A binding site that mixes exposed hydrocarbon with charged and polar groups poses a double problem: a partner must cover the nonpolar surface while replacing the hydrogen bonds that nearby groups would otherwise make with water. The site considered here, on a zinc-finger domain-containing protein from Actinomycetes, is of this kind. A helical patch of leucine and tryptophan lies among loops and strands that present arginine, glutamate and other polar side chains. Every structure and binding effect described here is a computational prediction, not a measurement.

The target sequence, possibly a single domain of the protein, is: MTTELKHHWQPAERQRHAIAGPLPGGRQHGEGETLDTLCGRRVVAAESNELNWLWPTCDDCMEVAKERVGAKT

The starting design, a 75-residue minibinder, is: SSADERLVLKILSEGMPKEILNKLKKIAEDPDAEKKAEKIAEEYAKEHEMSPKREKALKRLVLLIVRVLRKLMAS

Structure prediction before any mutation:
Amino acid sequence: MTTELKHHWQPAERQRHAIAGPLPGGRQHGEGETLDTLCGRRVVAAESNELNWLWPTCDDCMEVAKERVGAKT
Amino acid sequence: SSADERLVLKILSEGMPKEILNKLKKIAEDPDAEKKAEKIAEEYAKEHEMSPKREKALKRLVLLIVRVLRKLMAS
Repeated sequence: MTTELKHHWQPAERQRHAIAGPLPGGRQHGEGETLDTLCGRRVVAAESNELNWLWPTCDDCMEVAKERVGAKT
Repeated sequence: SSADERLVLKILSEGMPKEILNKLKKIAEDPDAEKKAEKIAEEYAKEHEMSPKREKALKRLVLLIVRVLRKLMAS
């Protein structure tokens, strides 16, 4: 059982992408920050507002996130 | 109001997930539309790993969308 495979979500480039690890300092990433996503893309963070959180969830990120949480030895 | 209508139009054009939007359109004229919209938001938030804060925001937004849609559909 893996205990260090946390992820958090961030609006970026008109999708919600998953980022490895816990939310840093309890705060969402700032607009303009470059992030490496679980799906392997490099994206630029968007402003974290109520409208941008409605953007579609990146399916590839969700798939990887679920595999990480569900992975067992 | 015209401000609410502009917000909803912006949401519709900026890529609200079509899954939610299509469900909201189907129930907009239902007598129980607001109750059904809240359930739609709850199920979406669970499926998409949204926090309670984000789920609450989603619920408010879907209710606004339903109310605007009902207004626009009324003659």

In the starting complex, binder helix 1 rests Leu7, Lys10 and Ile11 on target Leu51, with Ile11 also reaching target Leu54. Binder helix 4 places Arg54, Ala57 and Leu61 against target Trp53, Glu50 and Leu54, respectively, while binder His48 and Glu49 supply hydrogen bonds. Each candidate is made from, and compared with, the working design, meaning the best so far. Substitutions and residues belong to the binder unless assigned to the target.

## Candidate 1: positions 14 and 49

The pair p.Glu14Arg/p.Glu49Tyr makes predicted binding weaker. Of these loop residues, Glu14 only grazes target Arg14 and Trp55, whereas Glu49 hydrogen-bonds to target His7 and Trp9 and lies against target Met62. Losing that carboxylate is a plausible cause, but the candidate cannot be placed reliably on the target, and neither substitution is tested alone.

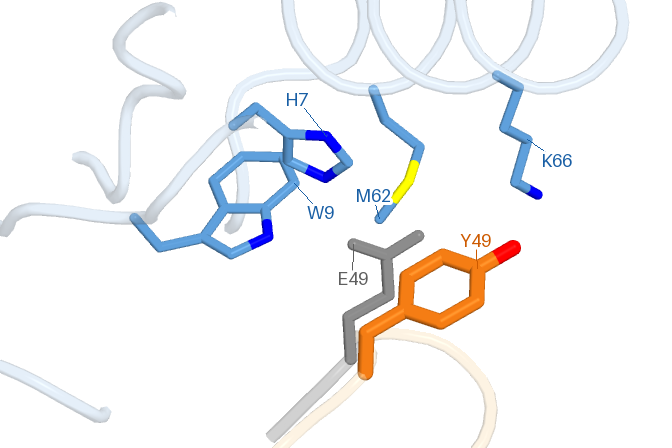
p.Glu49Tyr, overlaid on the earlier pose, with the old side chain gray, the new one orange, and target His7, Trp9, Met62 and Lys66 blue. Here and below, any dashes link polar atoms that lie close in one sampled model; the description keeps to bonds found in a majority of the models.

## Candidate 2: positions 14 and 48

Computed binding to the target, given p.Glu14Ile/p.His48Tyr, drops. His48, in helix 3, makes a backbone hydrogen bond with target Arg16 and both touches and hydrogen-bonds to target Thr57. The longer tyrosine may not reproduce this geometry, although the binding mode is uncertain and the change at position 14 could contribute.

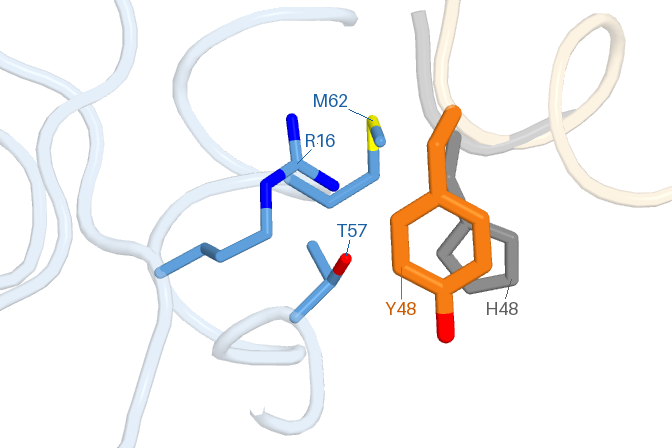
p.His48Tyr, overlaid on the earlier pose, beside target Arg16, Thr57 and Met62.

## Candidate 3: glutamate at 54

When p.Arg54Glu is applied, modelled binding should persist essentially unchanged. This helix 4 position loses its hydrogen bond to target Ser48 but still leans on target Trp53. Neither that bond nor the positive charge appears essential, and the starting sequence remains the working design.

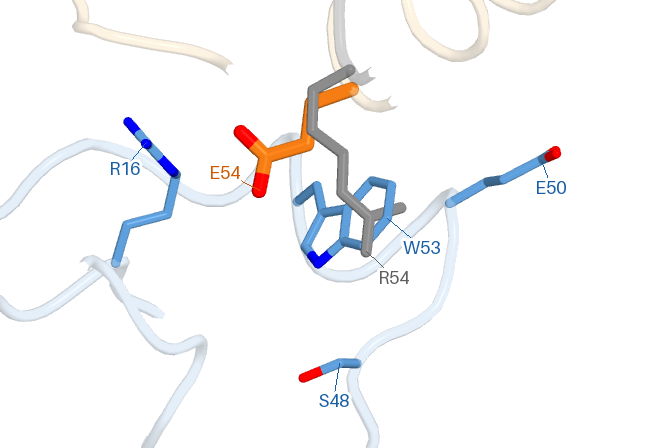
p.Arg54Glu among target Arg16, Ser48, Glu50 and Trp53.

## Candidate 4: tyrosine at 50

If p.Met50Tyr is introduced, binding is predicted to improve. The loop methionine scarcely reaches target Arg16 and Trp53, whereas tyrosine lies against the arginine and hydrogen-bonds to the tryptophan's backbone. A flat ring tipped with a hydroxyl seems well suited to both tasks. Arg54 also gains a hydrogen bond to the backbone of target Ser48, and Tyr50 is carried forward.

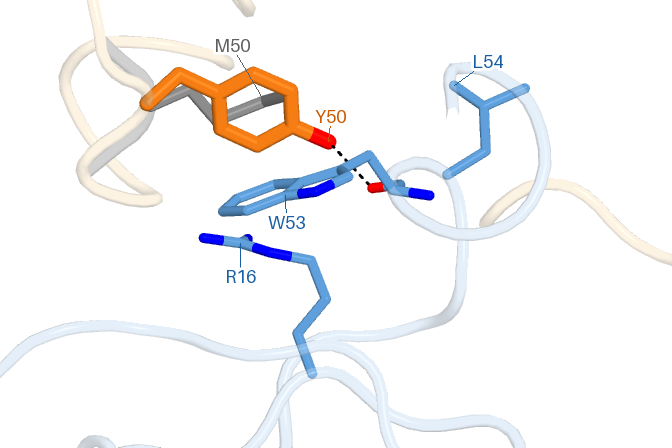
p.Met50Tyr beside target Arg16, Trp53 and Leu54.

## Candidate 5: valine at 50

As far as predicted binding goes, p.Tyr50Val is strongly detrimental. No dependable arrangement of the complex emerges, so the explanation is an inference: short, branched valine probably cannot reach across target Arg16, and it has no hydroxyl to offer the backbone of target Trp53.

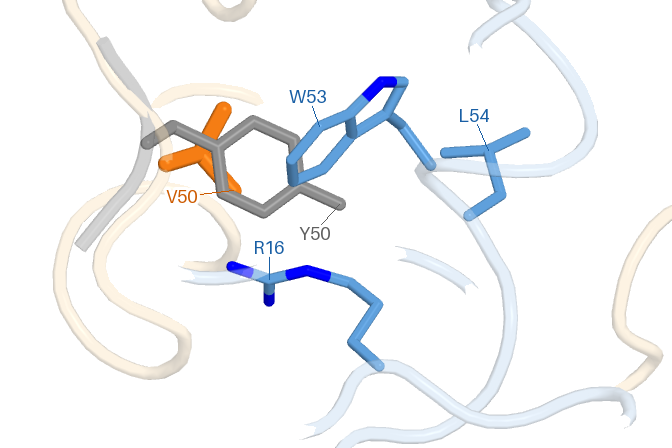
p.Tyr50Val with target Arg16, Trp53 and Leu54.

## Candidate 6: isoleucine at 54

The substitution p.Arg54Ile makes computed binding weaker. Isoleucine keeps the contact with target Trp53 and also meets target Glu50, but hydrogen bonding to target Ser48 disappears, and Ile11 parts from target Leu54. Since glutamate gives up bonding to that serine without evident cost, altered packing around the branched side chain may matter more.

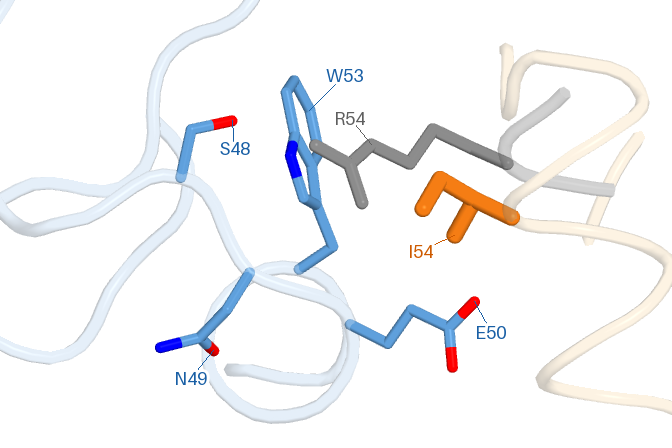
p.Arg54Ile near target Ser48, Asn49, Glu50 and Trp53.

## Candidate 7: positions 16 and 61

Predicted binding, given p.Met16Tyr/p.Leu61Ile, rises. In the loop after helix 1, Met16 only brushes target Leu54, while its replacement settles against target Pro56. In helix 4, Ile61 keeps the leucine's contact with target Glu50 but not with target Leu54. Aromatic rings often pack well on proline, which could explain the gain, though the individual effects are not separated. Both substitutions enter the working design.

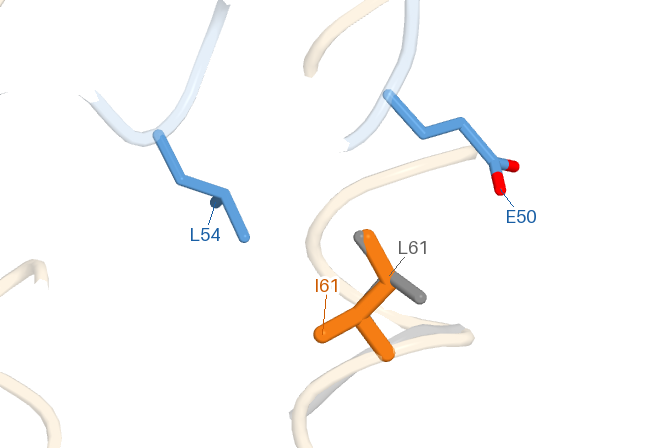
p.Leu61Ile beside target Glu50 and Leu54.

## Candidate 8: phenylalanine at 50

When p.Tyr50Phe is applied, the modelled association should weaken. The ring still covers target Arg16, but removing the hydroxyl removes the hydrogen bond to the backbone of target Trp53. This suggests that tyrosine contributes more than bulk, although Leu7 also loses contact with target Leu51.

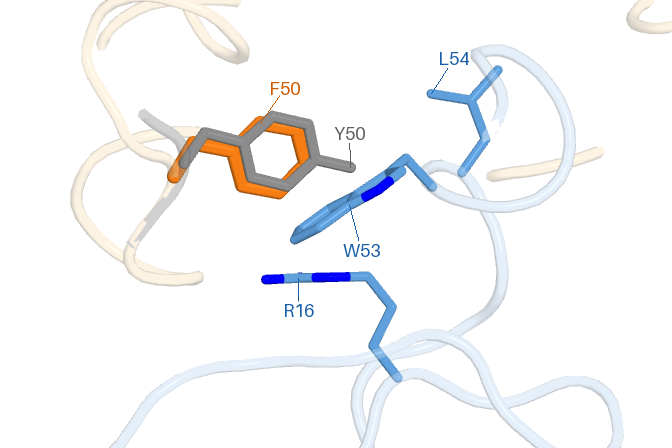
p.Tyr50Phe next to target Arg16, Trp53 and Leu54.

## Candidate 9: lysine at 54

If p.Arg54Lys is introduced, binding is expected to weaken. In the current working design Arg54 simply rests on target Trp53, as does lysine. The losses lie further along helix 4, where target Glu50 no longer forms a salt bridge with Arg60 or touches Ile61. Conserving charge apparently does not conserve the surrounding fit, for reasons the local contacts leave unclear.

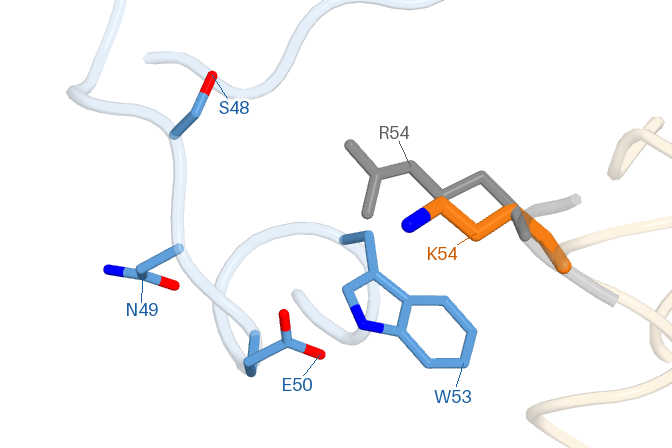
p.Arg54Lys among target Ser48, Asn49, Glu50 and Trp53.

## Candidate 10: tyrosine at 11

For computed binding, p.Ile11Tyr is highly detrimental. Isoleucine spans target Leu51 and Leu54 from helix 1, but tyrosine retains only the latter. Tyr16 also leaves target Pro56, and Ile61 leaves target Glu50. The larger ring probably fits the leucine patch poorly and displaces neighbouring parts of the interface.

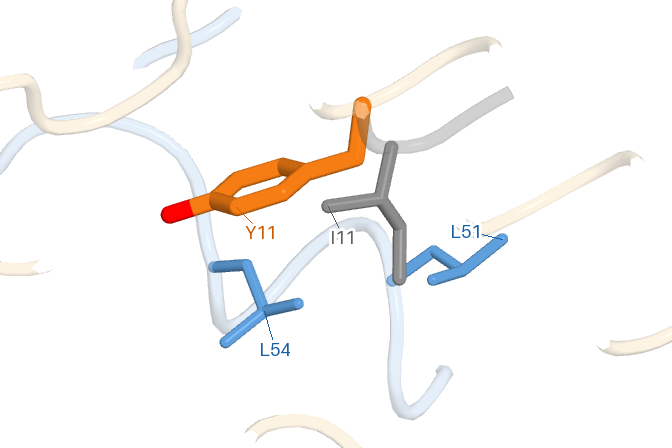
p.Ile11Tyr with target Leu51 and Leu54.

## Candidate 11: positions 10 and 17

The pair p.Lys10Tyr/p.Pro17Met makes modelled binding weaker. Lys10 lies against target Leu51, whereas Tyr10 finds no stable partner; Met17 preserves the loop proline's contact with target Leu54. Meanwhile Tyr16 shifts from target Pro56 to target Trp55, and Ile61 separates from target Glu50. Either substitution could be responsible.

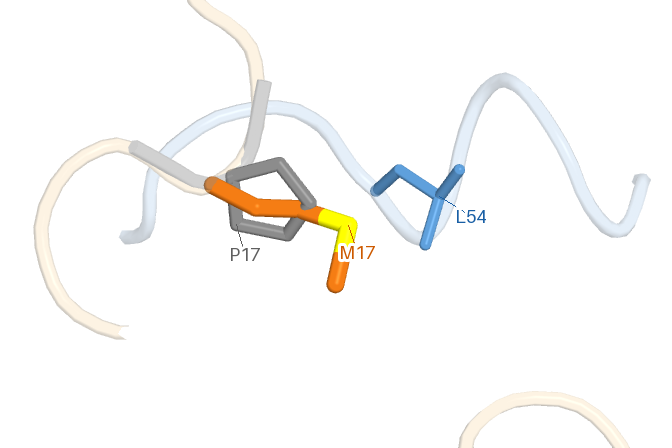
p.Pro17Met beside target Leu54.

## Candidate 12: arginine at 10

Predicted binding, given p.Lys10Arg, stays about level. Both side chains touch target Leu51, presumably through the methylene groups beneath their charged tips. The two appear interchangeable here, and the working design keeps lysine.

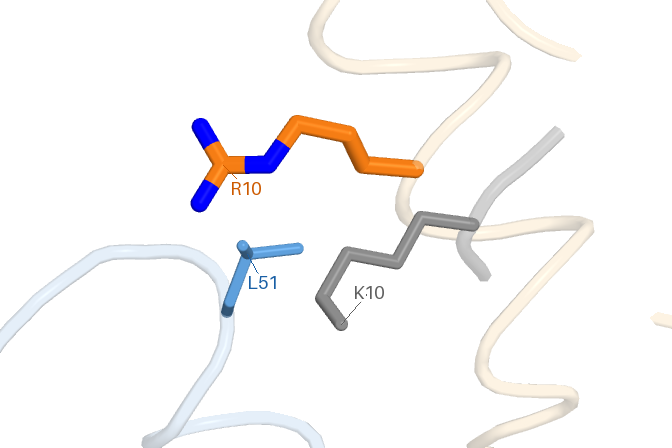
p.Lys10Arg next to target Leu51.

## Candidate 13: aspartate at 17

When p.Pro17Asp is applied, computed binding should strengthen. Proline rests on target Leu54 but has no amide hydrogen to donate. Aspartate forms a backbone-to-backbone hydrogen bond with that leucine and packs against target Pro56, so the benefit may owe more to the freed amide than to the charge.

The surrounding contacts also reorganize. Glu14 gains a backbone hydrogen bond to target Arg14, and Tyr16 moves from target Pro56 onto target Leu51 and Leu54, which Lys10 and Ile11 respectively relinquish. Asp17 is carried forward.

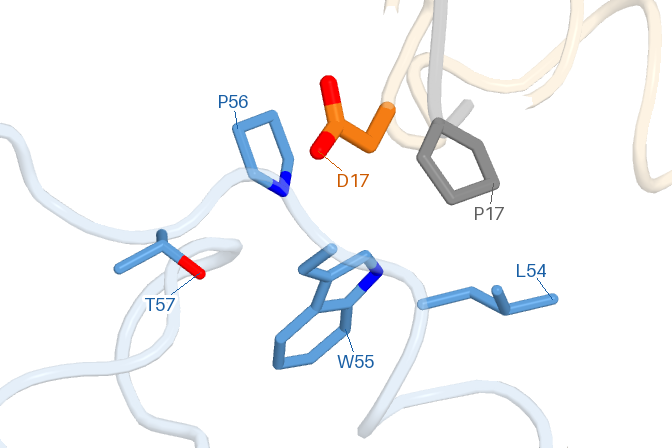
p.Pro17Asp alongside target Leu54, Trp55, Pro56 and Thr57.

## Candidate 14: arginine at 61

If p.Ile61Arg is introduced, binding is predicted to weaken sharply. Ile61 now contacts both Glu50 and Leu54 of the target, while the arginine candidate has no reliable placement. Despite the nearby glutamate, pressing a charged group against the leucine probably costs too much in lost hydration.

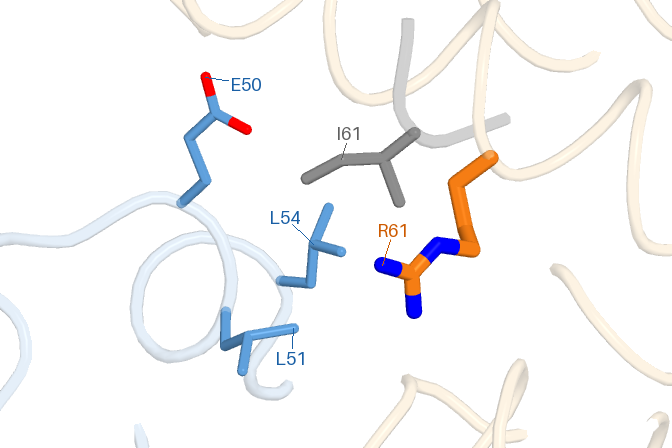
p.Ile61Arg near target Glu50, Leu51 and Leu54.

## Candidate 15: tryptophan at 15

As far as modelled binding goes, p.Gly15Trp is severely detrimental. Glycine hardly meets target Arg14 and Pro56. Tryptophan does lie against the arginine, and Ile11 regains target Leu54, but the backbone hydrogen bond between Glu14 and target Arg14 is lost. Glycine may permit a loop conformation worth more than the added packing.

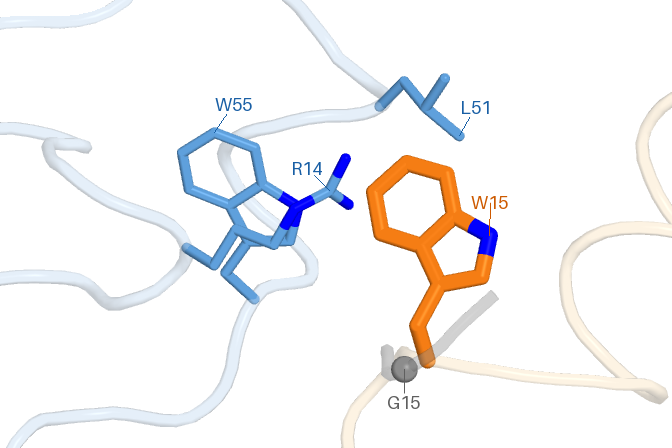
p.Gly15Trp among target Arg14, Leu51 and Trp55.

## Candidate 16: positions 50 and 54

The pair p.Tyr50Phe/p.Arg54Ile makes little difference to predicted binding. Packing against target Arg16 and Trp53 survives, while the hydrogen bonds to target Ser48 and the target Trp53 backbone vanish. Glu49 and Ala57 also lose packing against target Trp9 and Glu50, respectively.

Each substitution alone is unfavourable in an earlier working design. Here, compensation may come from target Arg16, which gains packing and a hydrogen bond from Tyr44, while its backbone hydrogen bond with His48 gives way to one through the side chain. The working design retains Tyr50 and Arg54.

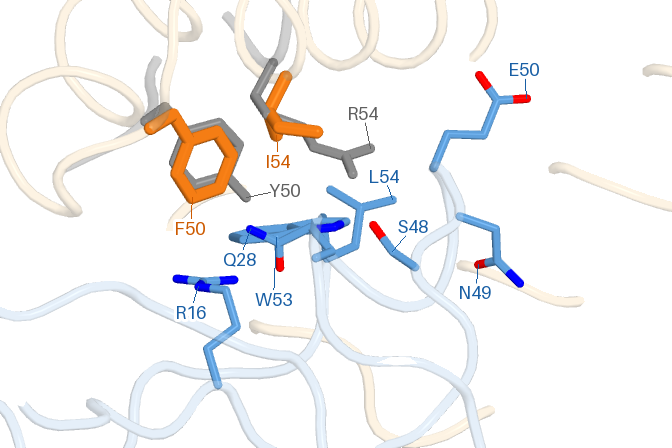
p.Tyr50Phe/p.Arg54Ile with target residues including Arg16, Ser48, Glu50 and Trp53.

## Candidate 17: tyrosine at 20

Computed binding, given p.Ile20Tyr, drops steeply. Ile20, in helix 2, makes only glancing contact with target Leu54, and tyrosine makes no lasting contact at all. The interface does not explain so large an effect; disturbed packing within the binder is one possibility.

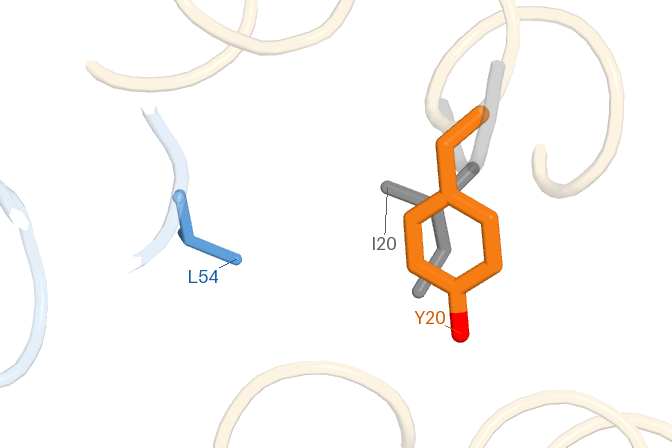
p.Ile20Tyr near target Leu54.

## Candidate 18: glutamate at 60

When p.Arg60Glu is applied, predicted binding should remain much the same. A salt bridge to target Glu50 becomes a close approach of like charges, and Ile61 loses contact with that residue. Water may screen these charges enough for the pairing to matter little. Arg60 stays.

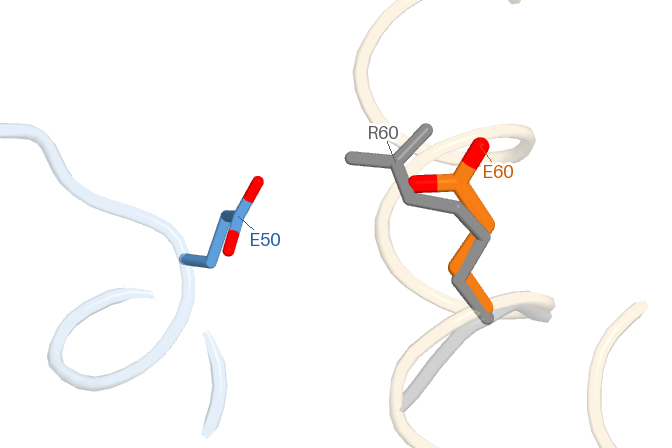
p.Arg60Glu beside target Glu50.

## Candidate 19: tyrosine at 61

If p.Ile61Tyr is introduced, binding is expected to stay about the same. Tyrosine touches target Glu50 and Leu54 just as isoleucine does. Taken with the arginine result, this suggests that the position accepts bulk more readily than positive charge. Ile61 is retained.

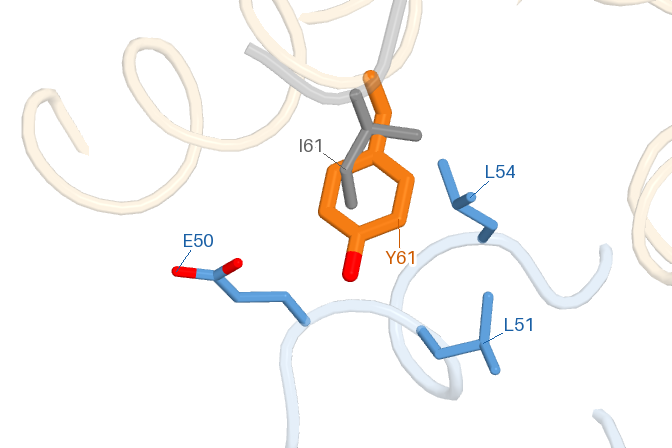
p.Ile61Tyr with target Glu50, Leu51 and Leu54.

## The resulting design and the target's preferences

The best design is candidate 13, which carries p.Met16Tyr/p.Pro17Asp/p.Met50Tyr/p.Leu61Ile relative to the start. It is predicted to bind far better than the starting design, with a confidently modelled interface.

Its sequence is: SSADERLVLKILSEGYDKEILNKLKKIAEDPDAEKKAEKIAEEYAKEHEYSPKREKALKRIVLLIVRVLRKLMAS

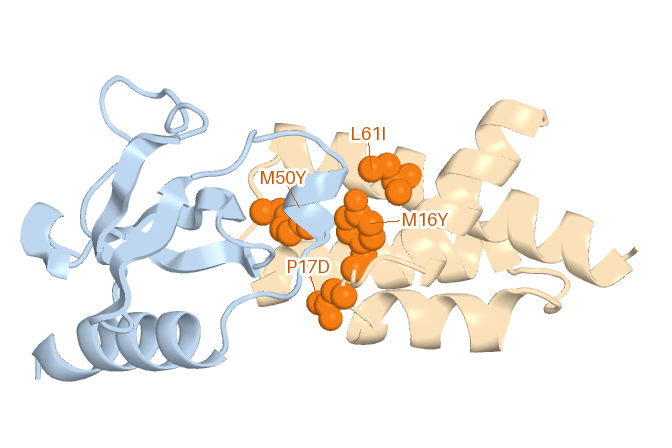
The whole complex, with the target pale blue, the binder pale orange, and the substituted Tyr16, Asp17, Tyr50 and Ile61 as orange spheres.

The predictions favour a binder that covers target Leu51 and Leu54 with well-fitted nonpolar surface, supplied by aliphatic Leu7 and Ile11, aromatic Tyr16, and isoleucine or tyrosine at 61. Beside this patch, they favour a loop that hydrogen-bonds through backbone groups to target Arg14 and Leu54, with glycine at 15 and aspartate in place of proline at 17. Around target Arg16 and Trp53, Tyr50 offers both a ring and a hydroxyl, while His48 and Glu49 provide polar partners for target Thr57, His7 and Trp9. Arginine suits position 54, although positive charge appears dispensable there and at 60.

The predictions argue most strongly against large aromatic residues at 11, 15 and 20, valine at 50 and arginine at 61. Overall, they favour close nonpolar packing bordered by well-placed hydrogen bonds, with added bulk only where the target has room for it.